# Side-chain choices for a minibinder against a UBN2_2 domain

The site on this UBN2_2 domain-containing protein from Mesangiospermae posed a mixed chemical problem. A binder had to cover hydrophobic side chains on a helix while also accommodating basic residues and a loop that ran into an acidic stretch. Burying nonpolar surface generally helps association, but burying a charge without a partner can cancel the benefit.

Target sequence: MALIKELSANIVKLDRFDGGNFLRWQKRVHFLLVALHLVYVLDTPKPMESDDKTVEQIRKWQKWEIDDHTCRGHILNAMKDSLFDLYHDVSFAKELWEKLEARYHKEDATSKKFLISKFINFKMVDERSVMEQFREVERIRNNFSQHNFVMDETIVVSSIIDKLPPSWKEFKRTLKHKKEDISLDELLTIFV

Starting minibinder, 63 residues: MRFRMTDEEFEELIESKGLEVDPDFDEESFSKLYYSSSFTPEEKERLRDFYFYLFEEPFEYND

In silico complex, binder last:
């Protein structure tokens, strides 16, 4: 318990998992484990114990066990107590990670095809603020990012300009005549 | 479209510049990293994509 409480001090900006918003929680825990150089135990099985192992193999086996214990501790410490109680008996970090994913990871109902179509077909209207509608486009784009895909910034900017509502027609024309590409950040400044 | 930089690729990029990824990493830490070393324009775009993935907000920058 002391190790788990000590480890929780290293995740000060992450709410403990209560069963909701699993993907965001898992993303933050995974990043922490990468930063701590522990993520490799999630990708490798426990080395087999053998009487014939070399000194180097024994050292690797021992390091793996320590890292697995530490990794499992970080995952458990990122859970609220009621969920900790359900999972504290799981012996290995990889098994724990997979059980949580199986239990709480629901495939996003949004497919890549659906996201692409939603983005392409999104068109802004004059009845709503451009910044509000830009944020809607950003949410669609973020869903791409959560599915491991990104658009080049030049394509993103061009697409958003094309989506601008009819009252912005002259602004669209002005941007088409510029020799230099406008950045996403510059575009955001214009919408403020 | 392209694949997003993974957490592992992010760590590798940062460490290749002689820097460390802090376990308490936040938006301010990213900004300090972004401006602290010579990243190529391509690397900066990938870093901005990673920020968007991790923090769910576009990174505001002046290059």

In the starting model, the binder's first and third helices and the loop after its first helix converged on target F31. Its N-terminal residues lay along the target loop from N148 to D152. All structures and binding outcomes here were computational judgments, with nothing measured. Each round tested a substitution on the working design, the best sequence up to that point.

## 1. Y53F

Y53F seemed to diminish predicted affinity sharply and was dropped. Binder Y53, in the third helix, had rested against target K27 and S145, with its backbone hydrogen-bonded to K27. The variant could not be placed reliably on the target. Phenylalanine lacks only the hydroxyl, which suggested that this group mattered, although a backbone hydrogen bond did not explain why.

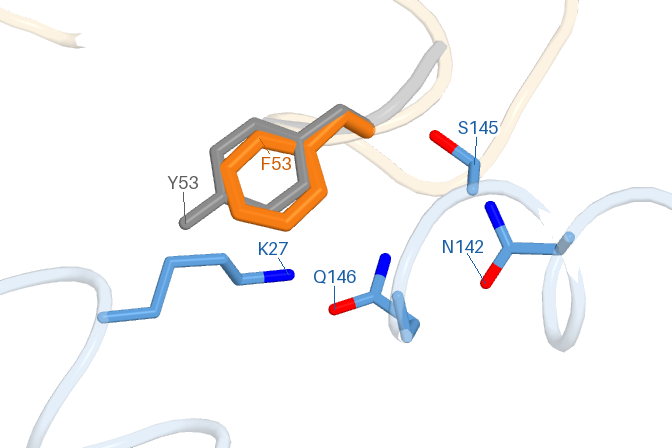
Y53F laid onto the earlier pose, with the old side chain in gray, the new one in orange, and target K27, N142, S145 and Q146 in blue. The close-ups each come from a single predicted structure, whose polar contacts are dashed; only those that persist from model to model count as bonds in the text.

## 2. F52L

The computed change in binding for F52L was negligible, and the working design kept F52. This third-helix ring had lain against target R141 and N142, whereas leucine met N142 and S145. The smaller hydrophobic side chain apparently covered this polar stretch of helix about as well.

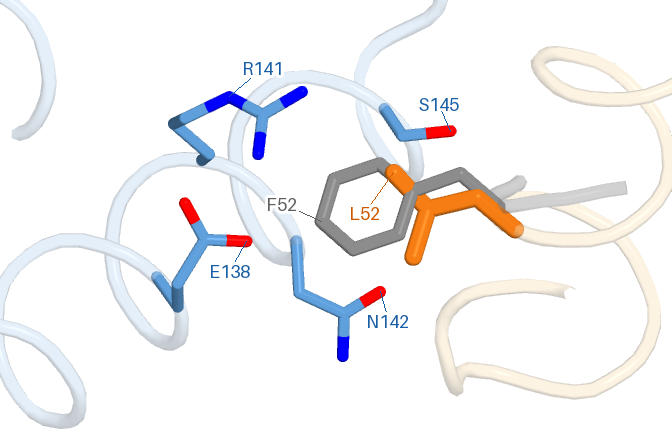
F52L beside target E138, R141, N142 and S145.

## 3. R2W

Applied to the working design, R2W disfavored predicted binding and was set aside. Binder R2, in the N-terminal loop, had contacted target V150, shared a backbone hydrogen bond with it, and formed a salt bridge with D152. With tryptophan, the modelled placement was uncertain. A neutral indole cannot replace that charge pair, which offered a plausible reason.

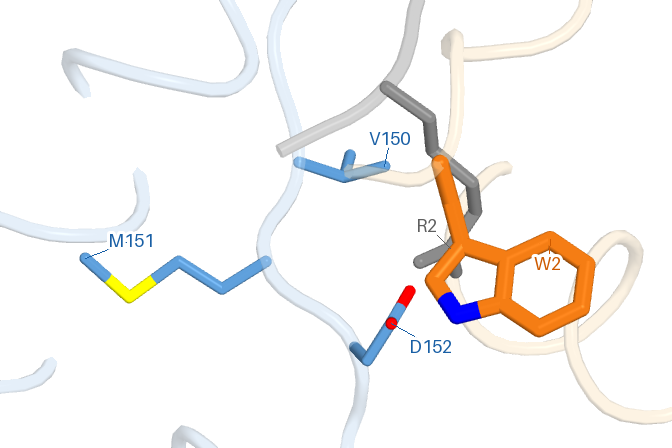
R2W superimposed on the earlier pose, with target V150, M151 and D152.

## 4. D24L

D24L appeared to enhance modelled affinity and entered the working design. In the loop after the binder's first helix, D24 had only grazed target N10. Leucine instead settled against target L7. The gain probably came from exchanging a little-used carboxylate for a side chain that could bury nonpolar surface.

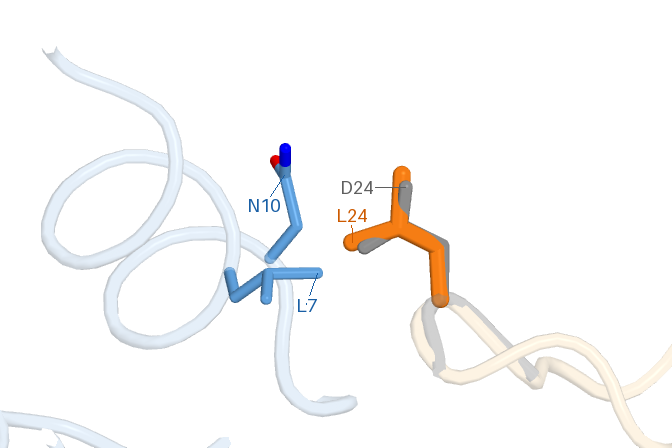
D24L near target L7 and N10.

## 5. E56D

For E56D, the predicted change in binding was a decrease, so glutamate stayed. Binder E56, just beyond the third helix, had formed salt bridges with target R24 and K27. Aspartate kept both and added hydrogen bonds to target N142 and Q146.

Elsewhere, binder E45 lost its hydrogen bond to the backbone of target E153, though it also escaped that residue's negative charge. Binder F52 lost a backbone hydrogen bond to target N142. The shorter acid may have reached its partners at the expense of the third helix's fit.

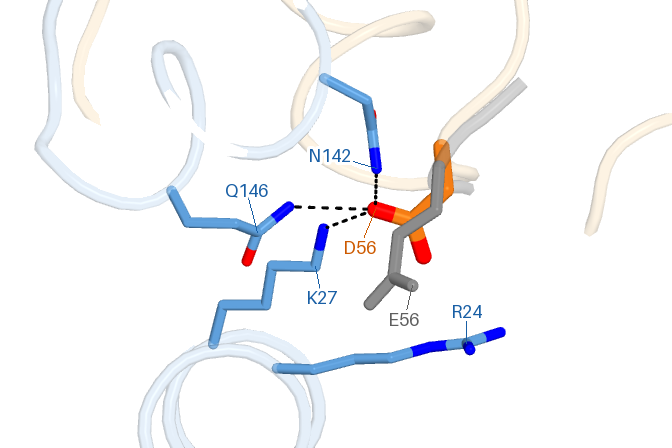
E56D among target R24, K27, N142 and Q146.

## 6. D7H

In the prediction, D7H strongly disfavored binding and was not retained. Binder D7, in the first helix, had nestled against target H30, F31 and V34, hydrogen-bonding to H30 and the backbone of F31. No dependable binding geometry emerged for histidine. Its larger, mostly neutral ring was probably a poor substitute for a compact carboxylate in this close setting.

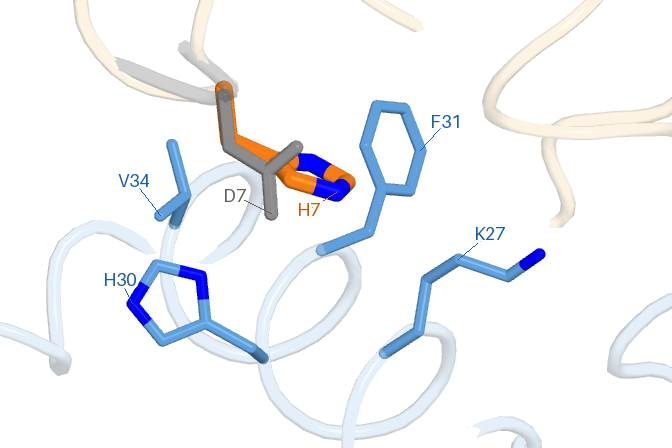
D7H overlaid on the earlier pose, with target K27, H30, F31 and V34.

## 7. E27D

E27D seemed to reduce computed affinity greatly and was discarded. Binder E27, in the second helix, had made no consistent contact with the target, yet the variant had no trustworthy placement. The contacts did not explain this. Aspartate's lower helix propensity was one possible cause.

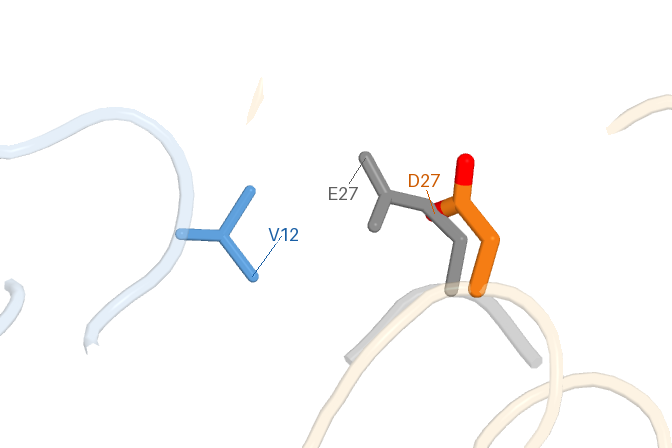
E27D laid onto the earlier pose, with target V12.

## 8. R2F

Predicted binding decreased with R2F, and arginine remained. Phenylalanine merely brushed target V150, losing arginine's backbone hydrogen bond there and its salt bridge to target D152. Binder M1 also lost contact with target F144 and M151, and binder R4 lost its backbone pairing with target N148. Binder E56 gained packing against target R24, but this apparently could not offset a loosened N-terminus.

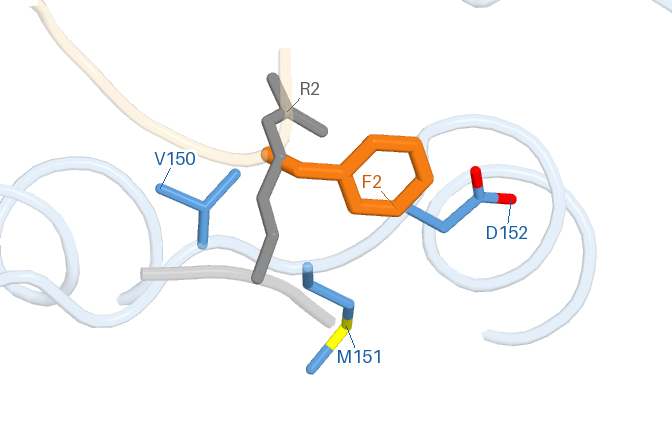
R2F alongside target V150, M151 and D152.

## 9. E60Y

Applied to the working design, E60Y favored predicted binding and was carried forward with D24L. Binder E60, in the C-terminal loop, had made only marginal contact with target D185. Tyrosine lay against target L188. The ring likely supplied useful hydrophobic contact, and removing an acid near D185 may also have helped.

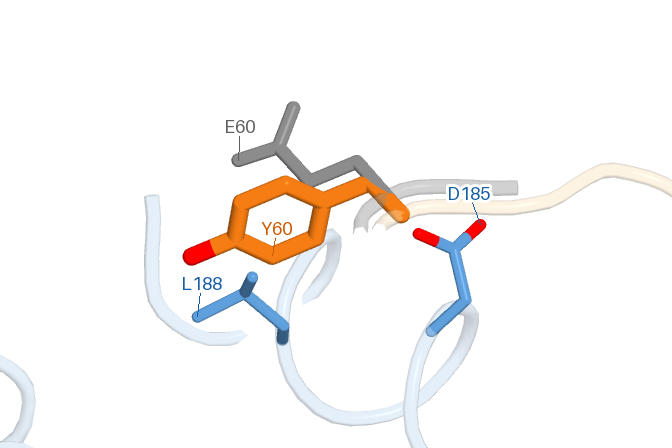
E60Y near target D185 and L188.

## 10. R2L

R2L appeared to weaken modelled affinity severely and was rejected. Leucine held no lasting contact with the target, giving up arginine's interactions with V150 and D152, and the binder shifted position. Binder M1 left target M151 and binder R4 lost its hydrogen bonds to target N148, although binder E56 gained packing against target K27. Since aromatic and aliphatic replacements alike fared worse, the missing positive charge was the likeliest common cause.

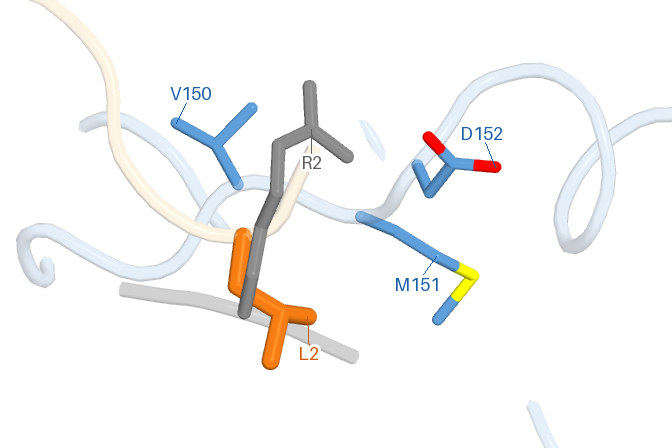
R2L with target V150, M151 and D152.

## 11. R48K

R48K produced essentially no change in computed binding, and R48 was kept. This third-helix arginine had both leaned against target E153 and formed a salt bridge with it. Lysine preserved the bridge. Binder E45 lost its packing and hydrogen bond with E153, but also its proximity to the like-charged target D152. Either cation seemed adequate, and the changes at E45 may have offset one another.

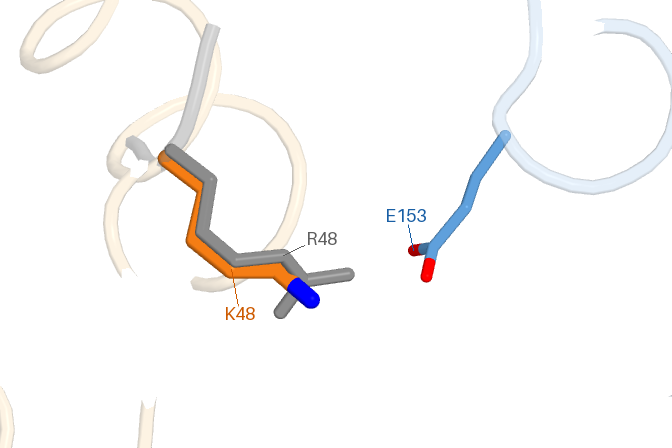
R48K beside target E153.

## 12. F3Y

F3Y disfavored binding in the model and was not adopted. Binder F3, in the N-terminal loop, had sat against target F149, whereas tyrosine only skimmed target N148. Packing against target V150 passed from binder R2 to M1 and R4, and binder E45 lost its packing and hydrogen bond with target E153. The added hydroxyl may have been hard to accommodate beside F149, rearranging the segment.

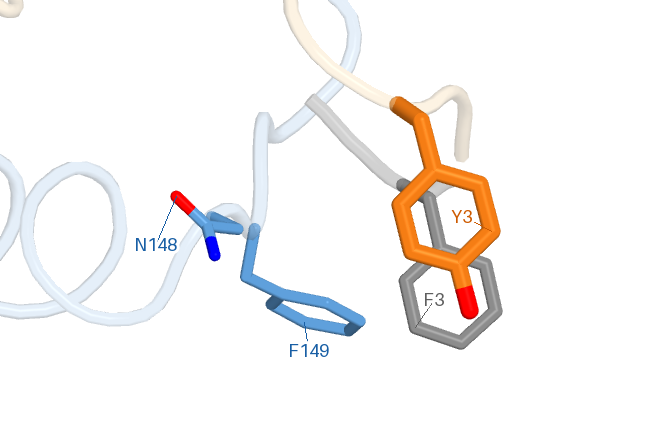
F3Y near target N148 and F149.

## 13. F52I

F52I seemed to lower predicted affinity, so phenylalanine stayed. Isoleucine still touched target N142 but lost the backbone hydrogen bond to it and the contact with target R141. Binder Y60 also parted from target L188. Binder L24 gained contact with target N10, binder E27 formed a salt bridge with target K13, and binder D49 moved clear of the like-charged target E153, but these did not compensate.

Leucine had been tolerated here on an earlier working design, also without touching R141. Isoleucine's branching next to the helical backbone was therefore a better suspect than loss of the ring.

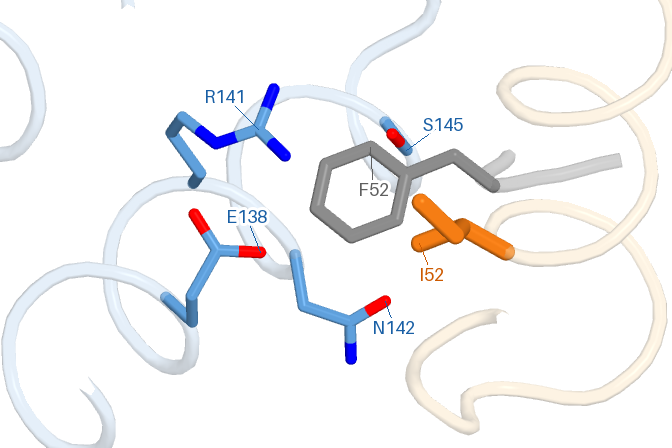
F52I beside target E138, R141, N142 and S145.

## 14. V21W

The computed effect of V21W was a large decrease in binding, and valine was retained. Both side chains contacted target F31 and A35 from the loop after the binder's first helix. With tryptophan, however, binder E11 lost its packing against target H37, binder E15 lost its hydrogen bond to H37, and binder P23 left target L36. Binder M1 gained contact with target V150. The bulky indole probably wedged the neighboring surfaces apart.

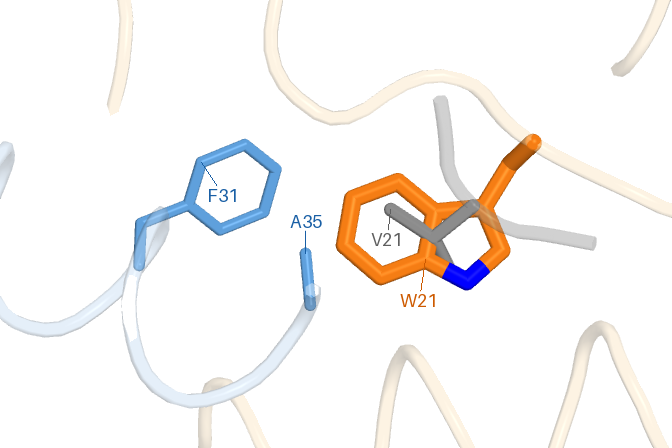
V21W with target F31 and A35.

## 15. F25L

F25L favored predicted binding and joined the working design. In the same binder loop, leucine maintained phenylalanine's contact with target F31 and added a backbone hydrogen bond to target R28. Binder P23, L24 and M1 gained contacts with target L32, L14 and V150, respectively. The smaller side chain plausibly let the whole loop seat more closely.

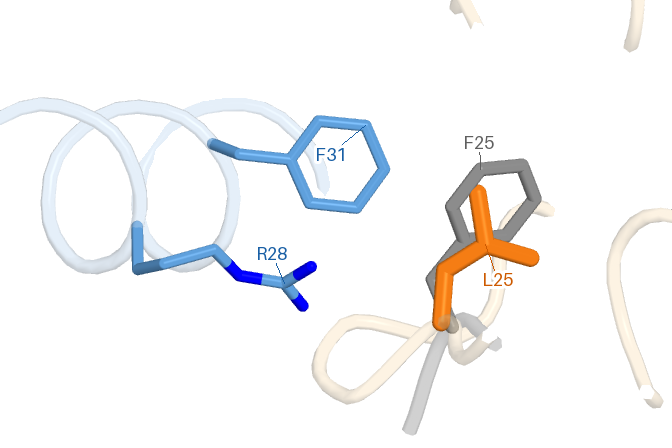
F25L beside target R28 and F31.

## The resulting design

The best design combined D24L, F25L and E60Y. Its predicted binding was far better than that of the starting sequence, and its interface was modelled with confidence.

Final sequence: MRFRMTDEEFEELIESKGLEVDPLLDEESFSKLYYSSSFTPEEKERLRDFYFYLFEEPFYYND

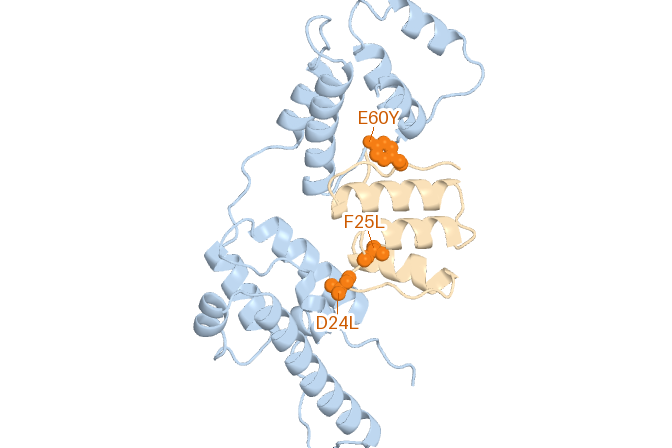
The final complex, with the target in pale blue, the binder in pale orange, and the side chains changed by D24L, F25L and E60Y as orange spheres.

## What this target wants from a binder

The predictions favored closely fitted hydrophobic coverage of target F31, which was surrounded by binder D7, F10, V21, L25, F50 and L54. Modest size suited the binder loop there, with valine preferred to tryptophan at position 21 and leucine to phenylalanine at 25. Further nonpolar contact was favored where binder acids had done little, with L24 reaching target L7 and L14, and Y60 reaching target L188.

Among polar positions, the predictions favored binder R2 opposite target D152, the compact D7 beside target H30, and the longer acid E56 facing target R24 and K27. Arginine or lysine at binder position 48 served for target E153. Phenylalanine or leucine suited binder position 52, while isoleucine did not.

The predictions argued against hydrophobic replacements for binder R2, and against assuming that a conservative substitution was harmless. Binder position 53 preferred tyrosine to phenylalanine, position 3 preferred the reverse, and shortening E27 was costly even though it had no consistent partner on the target.